Side-chain recognition between a nanobody and Nob1

The target is the rRNA maturation endonuclease Nob1 from Acidovorax, or possibly one domain of it: MDSVSPSPRNCCGICGATSYRKVIARDESGAMRPTNRLRCIGCEREFLEVQSWRQGTPWVPAPPEAGP

The starting binder is a nanobody of 120 residues: QVQLQESGGGLVQAGGSLRLSCAASGSSISSLSVGWYRQAPGKQRELVAHSGTTGITHYADSVKGRFTISRDNAKNTVYLQMNSLKPEDTAVYYCNANDPYSYSYDSNYWGQGTQVTVSS

Structure prediction before any mutation:
Amino acid sequence: MDSVSPSPRNCCGICGATSYRKVIARDESGAMRPTNRLRCIGCEREFLEVQSWRQGTPWVPAPPEAGP
Amino acid sequence: QVQLQESGGGLVQAGGSLRLSCAASGSSISSLSVGWYRQAPGKQRELVAHSGTTGITHYADSVKGRFTISRDNAKNTVYLQMNSLKPEDTAVYYCNANDPYSYSYDSNYWGQGTQVTVSS
Repeated sequence: MDSVSPSPRNCCGICGATSYRKVIARDESGAMRPTNRLRCIGCEREFLEVQSWRQGTPWVPAPPEAGP
Repeated sequence: QVQLQESGGGLVQAGGSLRLSCAASGSSISSLSVGWYRQAPGKQRELVAHSGTTGITHYADSVKGRFTISRDNAKNTVYLQMNSLKPEDTAVYYCNANDPYSYSYDSNYWGQGTQVTVSS
């Protein structure tokens, strides 16, 4: 494991947890499918990539009609 | 299904304080990740504060030290205490809840929003 200090390490950039899980959700047919999101086991924020998890730049969910 | 209703917004002078409330129904907030987001005209929605089910909190850099997210499980309500308000805090504030153990197609729930306006 290469050291990348004081920048992001192999941990959550928000809370420092060392692990995350792939988010699994049911599709419209009811089948369970992996999504493109990762959820930190500590802060429970979701991320689209591991690098975002390390940097602490989580995905921001939008409601279906988040318009002007 | 979780329903969220925000309240407590309004007009306040810079330097003032407001406390936003988010009343939840349909599920206990003790099992939910909760957060506050805001959106100013012409801008994208941004995180303000987040509280996970494990008790870990996260704040946007622009509000650290001024805003505090908290929960009252007995009232099934999430709060955002906003102190030392600035005109740049003007936005519609939205409550969000997420069930990290739900496998539903969309596990995020949103309130309708409450307007906060900070005048100088």

The site spans target strands that bear Ile24 to Asp27, Met32, Arg39 and Glu44 to Glu46, together with nearby loops and a proline-rich stretch from Trp59 to Pro64. The binder's CDR2 lies against the target's Ile14, Cys15 and Gly42 to Arg45. CDR3 reaches across the strands to Pro61, and framework residues cover the target's Arg45, Val60 and Pro63. Numbering is sequential along each chain and follows no antibody scheme.

All structures and binding outcomes here are computed, and none has been tested by experiment. Each variant is made from and compared with the reference, meaning the best design up to that point. Mutations always refer to the binder.

Put simply, N98R is predicted to make the binder stick to the target less tightly. Asn98, in CDR3, only grazes the target's Arg39 and Glu46. An arginine might pair with the glutamate, but it also brings bulk and positive charge toward Arg39. The variant has no reliable modelled pose, so the cause is uncertain, and Asn98 stays.

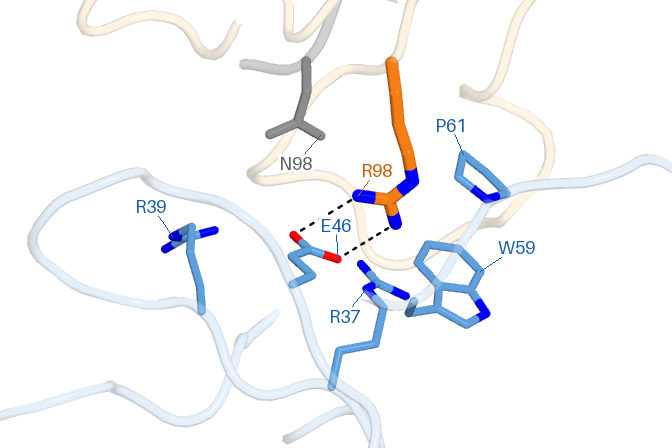
N98R near the target's Arg39 and Glu46, with the old side chain in gray, the new one in orange and target residues in blue. In every panel, a dashed line is a polar contact in that particular model; a bond that most other predictions lack is treated as absent in the text.

In terms of predicted binding, H50W leaves the binder on par with the reference. His50, in CDR2, rests against the target's Arg45. Tryptophan offers a broader ring, of a kind that often stacks on arginine, but the variant cannot be placed with confidence and no such contact can be claimed. Histidine is kept.

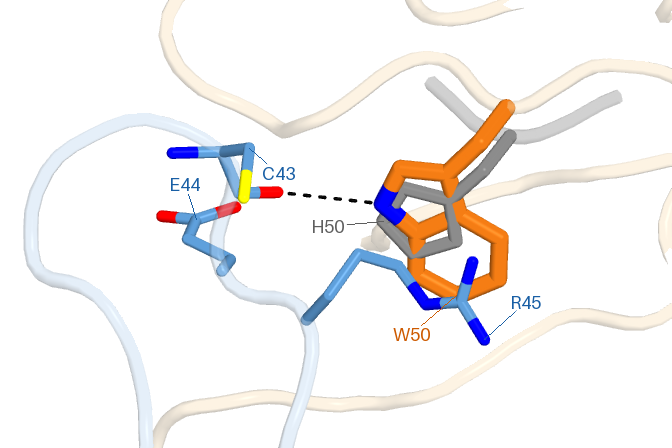
H50W beside the target's Cys43, Glu44 and Arg45.

With Y103E, the binder is expected to grip the target worse. Tyr103, in CDR3, lies on the target's Ile24 and Met32 while its backbone hydrogen bonds to that of Arg26. The variant's pose is uncertain, but a charged carboxylate is plausibly a poor substitute for a ring on this nonpolar patch. The mutation is dropped.

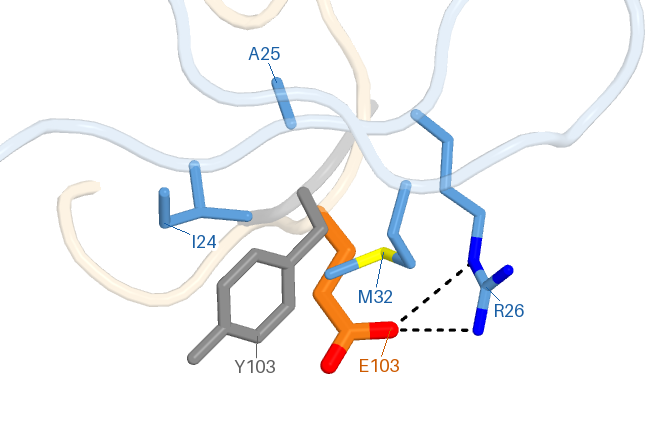
Y103E with the target's Ile24, Arg26 and Met32.

Consider Y105D, which worsens predicted binding. Tyr105, also in CDR3, leans on the target's Asp27. Aspartate removes the ring and would put a negative charge near both Asp27 and Glu28. Lost packing and repulsion are both reasonable inferences, though there is no dependable pose to confirm either. Tyr105 remains.

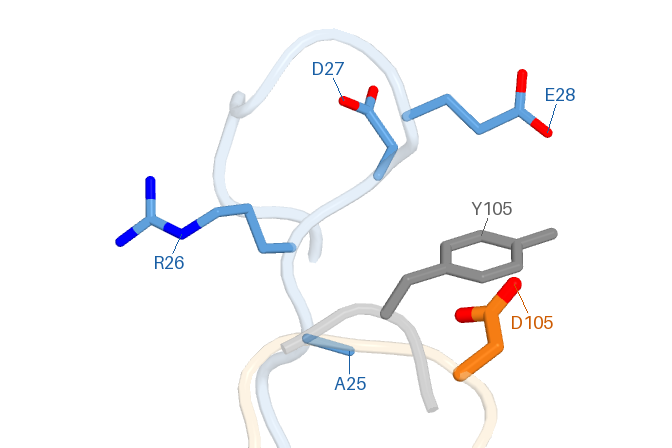
Y105D near the target's Arg26, Asp27 and Glu28.

Put simply, P100L makes the binder stick far more tightly in the model. Pro100, in CDR3, packs against the target's Arg39 and Glu44 and forms a backbone hydrogen bond to Arg39. Leucine gives up that bond but keeps both packing partners, whose side chains have hydrocarbon stems that suit an aliphatic neighbor.

The changes extend well beyond position 100. The binder's Asn98 now hydrogen bonds to the target's Glu46, and its framework Trp110 bonds to the backbone of Ala62 and reaches Pro64, although its Thr53 stops packing on Glu44. Releasing the proline's backbone constraint may let CDR3 settle more favorably. This variant becomes the reference.

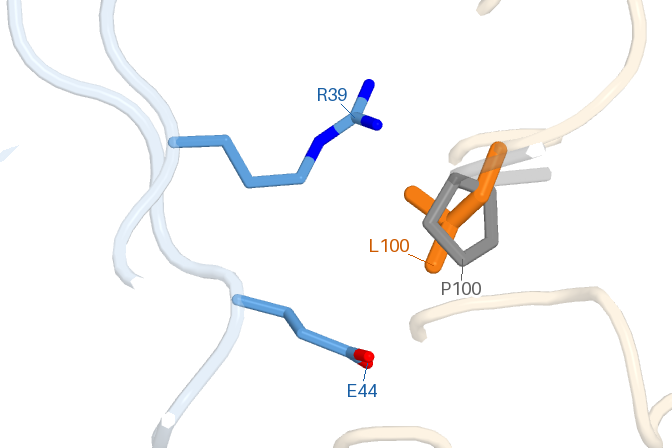
P100L against the target's Arg39 and Glu44.

In terms of predicted binding, S33N makes the binder inferior to the reference. Ser33, in CDR1, has only glancing contact with the target's Glu44. Asparagine hydrogen bonds to that residue's backbone, and the binder's Thr54 gains packing on it. However, Leu100 loses Glu44 and Asn98 loses its bond to Glu46. The new bond seems to come at the expense of more useful CDR3 contacts, and serine is retained.

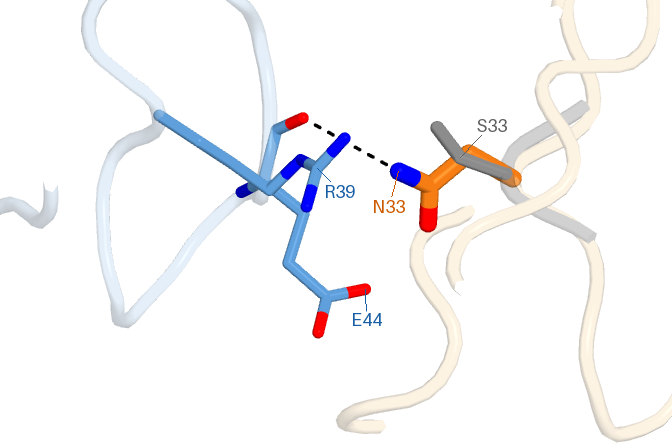
S33N beside the target's Arg39 and Glu44.

With N108M, the modelled grip on the target is worse. Asn108, in CDR3, sits against the target's Pro61, and methionine extends that contact to Trp59. Meanwhile the binder's Trp110 loses both its packing on Pro61 and its hydrogen bond to the Ala62 backbone. The local gain apparently fails to repay the disturbance to this neighbor, so the reference stands.

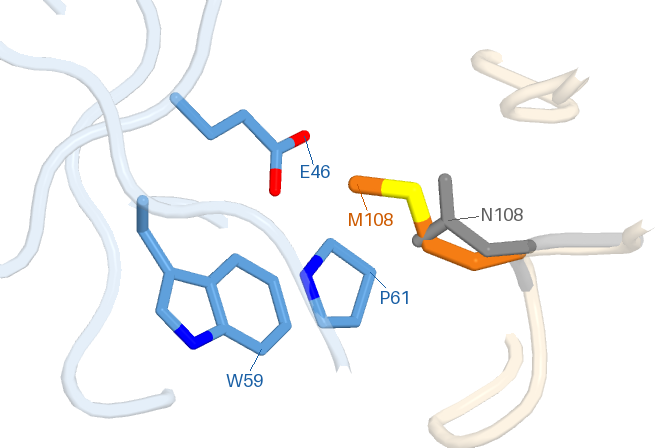
N108M with the target's Glu46, Trp59 and Pro61.

Consider L100Y, which is predicted to weaken binding. Tyrosine keeps leucine's contact with the target's Arg39 but leaves Glu44, reaching instead to Val23 and hydrogen bonding to the backbone of Ile24. The binder's Thr53 and Tyr105 pick up packing on Glu44 and Asp27, respectively, yet Asn98 again loses its bond to Glu46. The long ring seems to fit the Arg39 and Glu44 surface less well than leucine, which is kept.

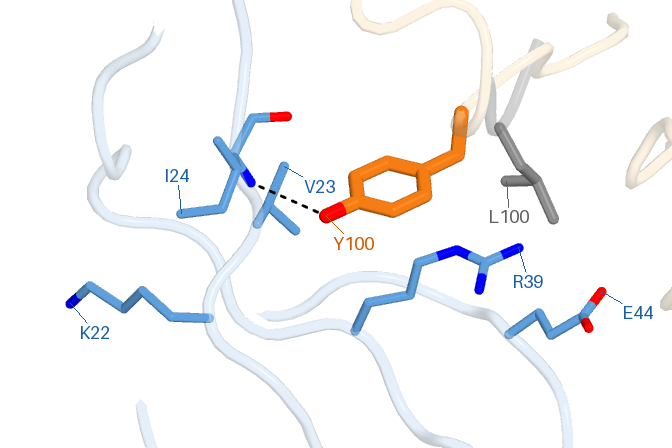
L100Y among the target's Val23, Ile24, Arg39 and Glu44.

Put simply, Y103F is expected to make the binder stick about as well as before. Phenylalanine preserves the backbone hydrogen bond with the target's Arg26 and the packing on Met32, though it no longer touches Ile24. Taken with the glutamate variant, this suggests that the ring matters and the hydroxyl is dispensable. With no gain, tyrosine stays.

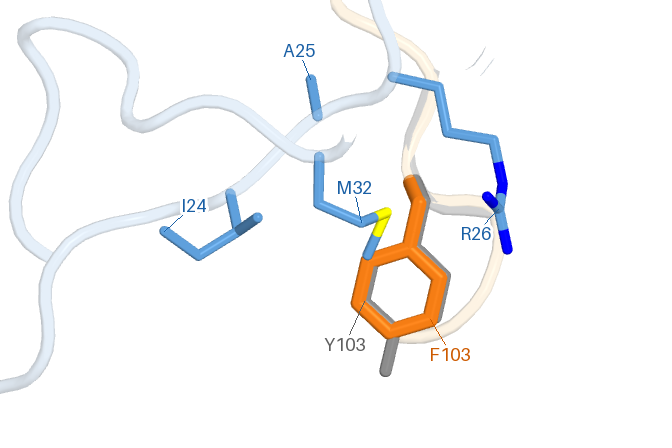
Y103F with the target's Ile24, Arg26 and Met32.

In terms of modelled binding, N98L puts the binder below the reference. Leucine is close to asparagine in size and still touches the target's Glu46, but it cannot donate a hydrogen bond. Covering a carboxylate without offering it a polar partner is probably the cost. The mutation is not adopted.

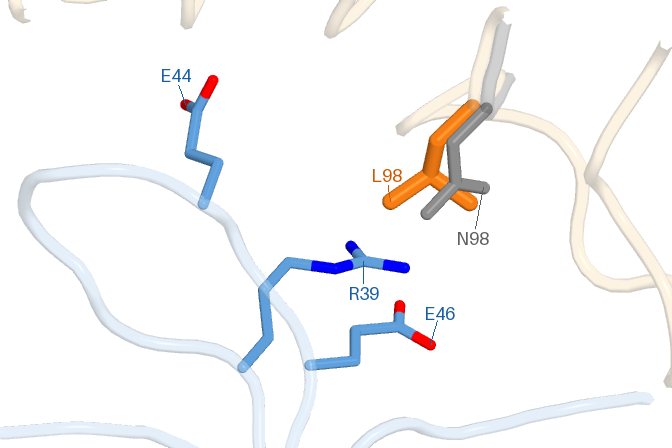
N98L near the target's Arg39, Glu44 and Glu46.

With S107D, the binder is predicted to hold the target less well. Ser107, in CDR3, scarcely meets the target's Arg37. Aspartate forms a salt bridge with that arginine but also comes close to the target's Glu46. Repulsion between the carboxylates, along with the cost of stripping water from a charged group, may outweigh the ion pair. Serine remains.

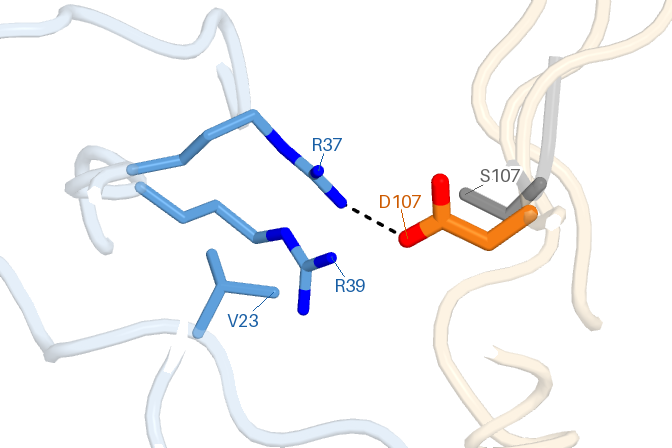
S107D with the target's Val23, Arg37 and Arg39.

Consider N98D, which also lowers predicted binding. Aspartate has the shape of asparagine, but it replaces the hydrogen bond to the target's Glu46 with a like charge at close range. A new salt bridge to Arg39, and a hydrogen bond from the binder's Tyr37 to the target's Arg45, do not appear to compensate. Where opposite charges sit side by side on a target, pairing with one can mean confronting the other. Asn98 is kept.

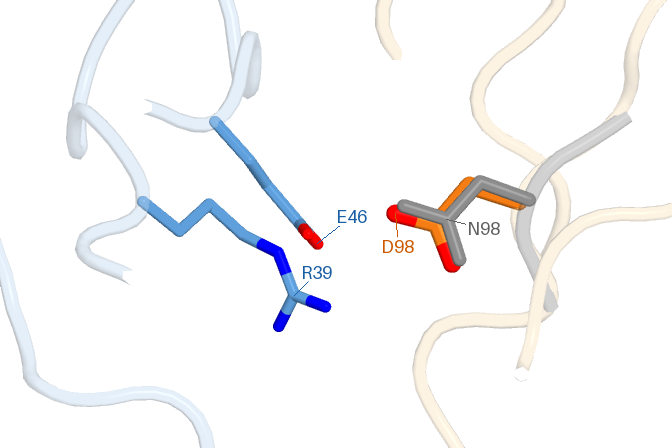
N98D between the target's Arg39 and Glu46.

Put simply, N98P makes the binder stick far less tightly in the prediction. Proline cannot supply asparagine's hydrogen bond to the target's Glu46, and it removes a backbone NH and constrains the chain near the base of CDR3. Distortion of the loop is a reasonable guess, but no trustworthy pose emerges to show it. The reference is unchanged.

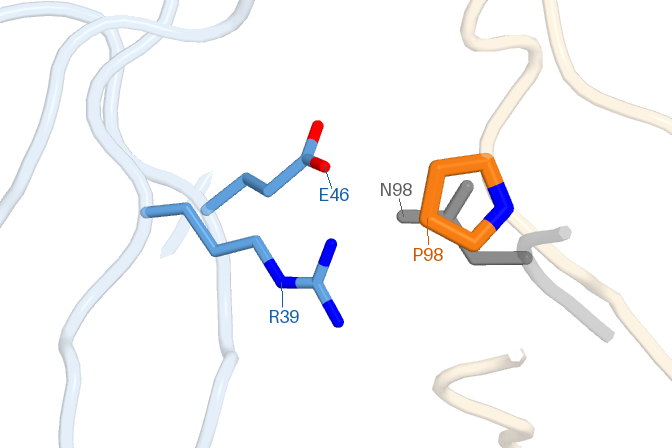
N98P beside the target's Arg39 and Glu46.

In terms of predicted binding, H50D+I56F makes the binder far inferior to the reference. Both mutations lie in CDR2. Asp50 keeps histidine's packing on the target's Arg45 and adds a salt bridge. Phe56 keeps isoleucine's contacts with Cys15 and Cys43 but trades Gly42 for Ile14. Elsewhere, the binder's Leu47 leaves the target's Arg45, and its Thr54 loses a hydrogen bond to the Gly42 backbone. The close fit of CDR2 seems disrupted, although neither mutation can be blamed alone. Both are discarded.

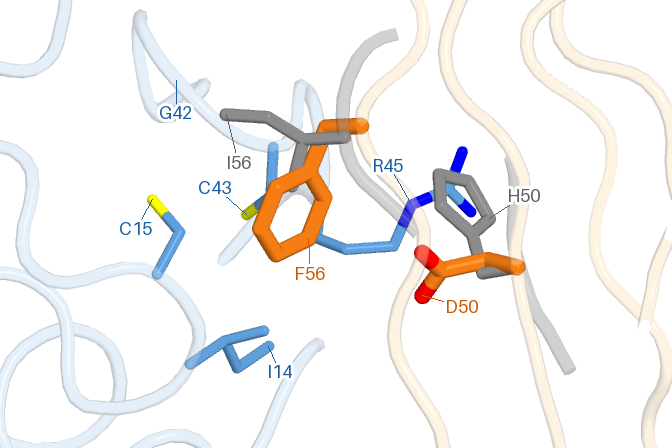
H50D+I56F with the target's Ile14, Cys15, Gly42, Cys43 and Arg45.

With H58I+S107M, the expected grip on the target is much worse. His58, in CDR2, packs against the target's Ile14, while Ser107 lies at the edge of Arg37. Both replacements are more hydrophobic, but the variant has no credible pose. Contacts therefore cannot explain the loss or divide it between the two, and neither is kept.

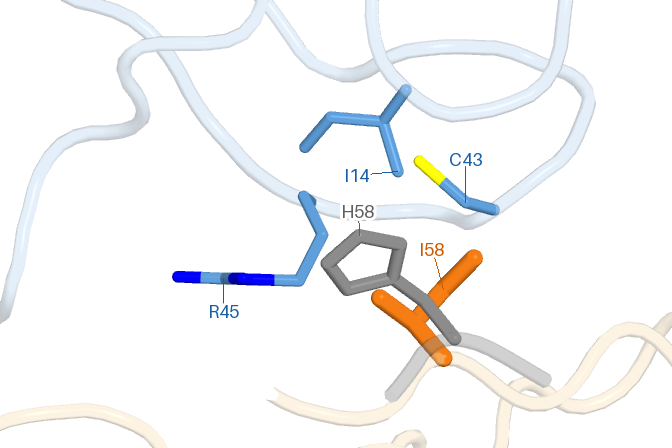
H58I, from the H58I+S107M variant, near the target's Ile14, Cys43 and Arg45.

Consider N96L, which improves predicted binding. Asn96, at the start of CDR3, just brushes the target's Pro61, whereas leucine packs against it. A proline ring offers an amide little to bond with, so a nonpolar side chain is plausibly the better match. The binder's Trp110 trades packing on Pro61 for packing on Val60 and a hydrogen bond to the Pro61 backbone. Its Tyr37 gains a hydrogen bond to the target's Arg45, while its Ile56 loses touch with Cys15. This variant becomes the reference.

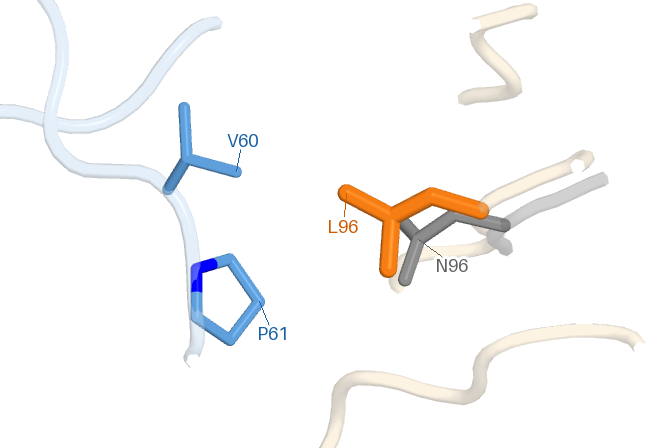
N96L against the target's Val60 and Pro61.

Put simply, G52A+N108Y is predicted to make the binder stick more tightly. In CDR2, Gly52 hardly reaches the target's Cys43 and Glu44, and the methyl group of alanine packs on both. In CDR3, Tyr108 keeps the contact with Pro61, adds Trp59, and both packs on and hydrogen bonds to Glu46. Methionine also reached Trp59, but it lacks a hydroxyl to offer the glutamate.

The binder's Thr54 gains packing on Glu44 and its Ile56 regains Cys15, while Tyr103 leaves Ile24 and Trp110 loses its bond to the Pro61 backbone. Either mutation could account for the improvement, since neither is tested alone. Both are carried forward.

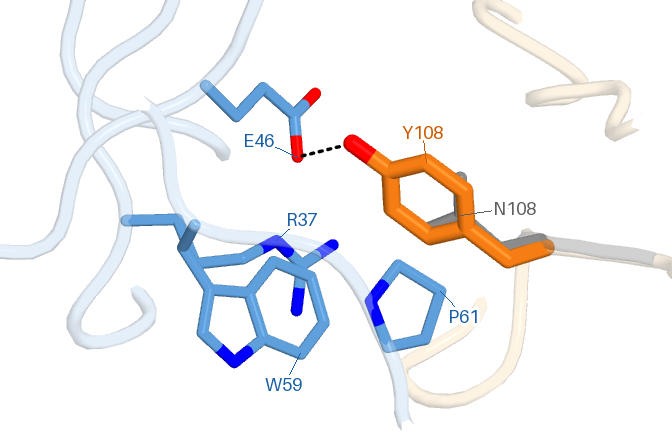
N108Y, from the G52A+N108Y variant, with the target's Glu46, Trp59 and Pro61.

The best design overall is thus G52A+N96L+P100L+N108Y. Its interface is modelled with confidence, and its predicted binding is far better than that of the starting nanobody.

Its sequence is: QVQLQESGGGLVQAGGSLRLSCAASGSSISSLSVGWYRQAPGKQRELVAHSATTGITHYADSVKGRFTISRDNAKNTVYLQMNSLKPEDTAVYYCLANDLYSYSYDSYYWGQGTQVTVSS

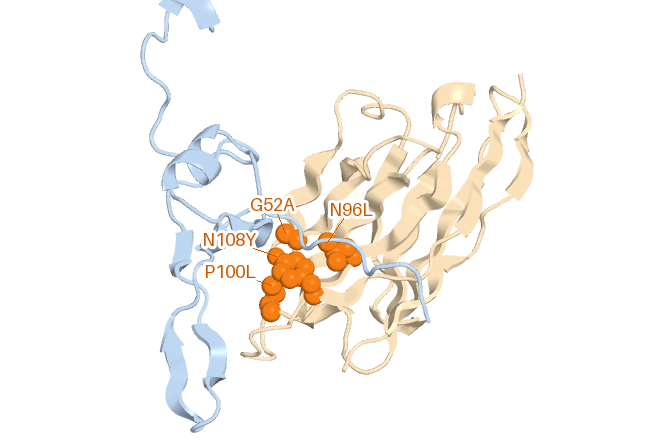
The whole final complex, with the target in pale blue, the binder in pale orange and the side chains that differ from the start as orange spheres.

On the target's strands, the predictions favor leucine at binder position 100, against Arg39 and Glu44, and a small neutral hydrogen bond donor at 98, where asparagine serves Glu46 and outperforms every replacement tried. They favor an aromatic ring at 103, over Met32, and keeping tyrosine at 105, beside Asp27. Along the proline-rich stretch they favor leucine at 96 on Pro61, with the binder's Trp110 left free to pack nearby and bond to the Ala62 backbone. Tyrosine at 108 and alanine at 52 are favored as a pair. The binder's Thr53, Thr54, Ile56 and His58 hold CDR2 to the target, and its Tyr37, Leu47 and His50 surround the target's Arg45, with tryptophan tolerated at 50.

The predictions disfavor acidic side chains near the target's Asp27 or Glu46 or over its Ile24 and Met32, and they disfavor arginine, leucine and especially proline at binder position 98. They also count against larger side chains that gain a contact while displacing those of Asn98, Leu100 or Trp110. On this surface of mixed charges, no variant with a new salt bridge improves predicted binding, and the gains come with neutral side chains that add close packing and hydrogen bonds.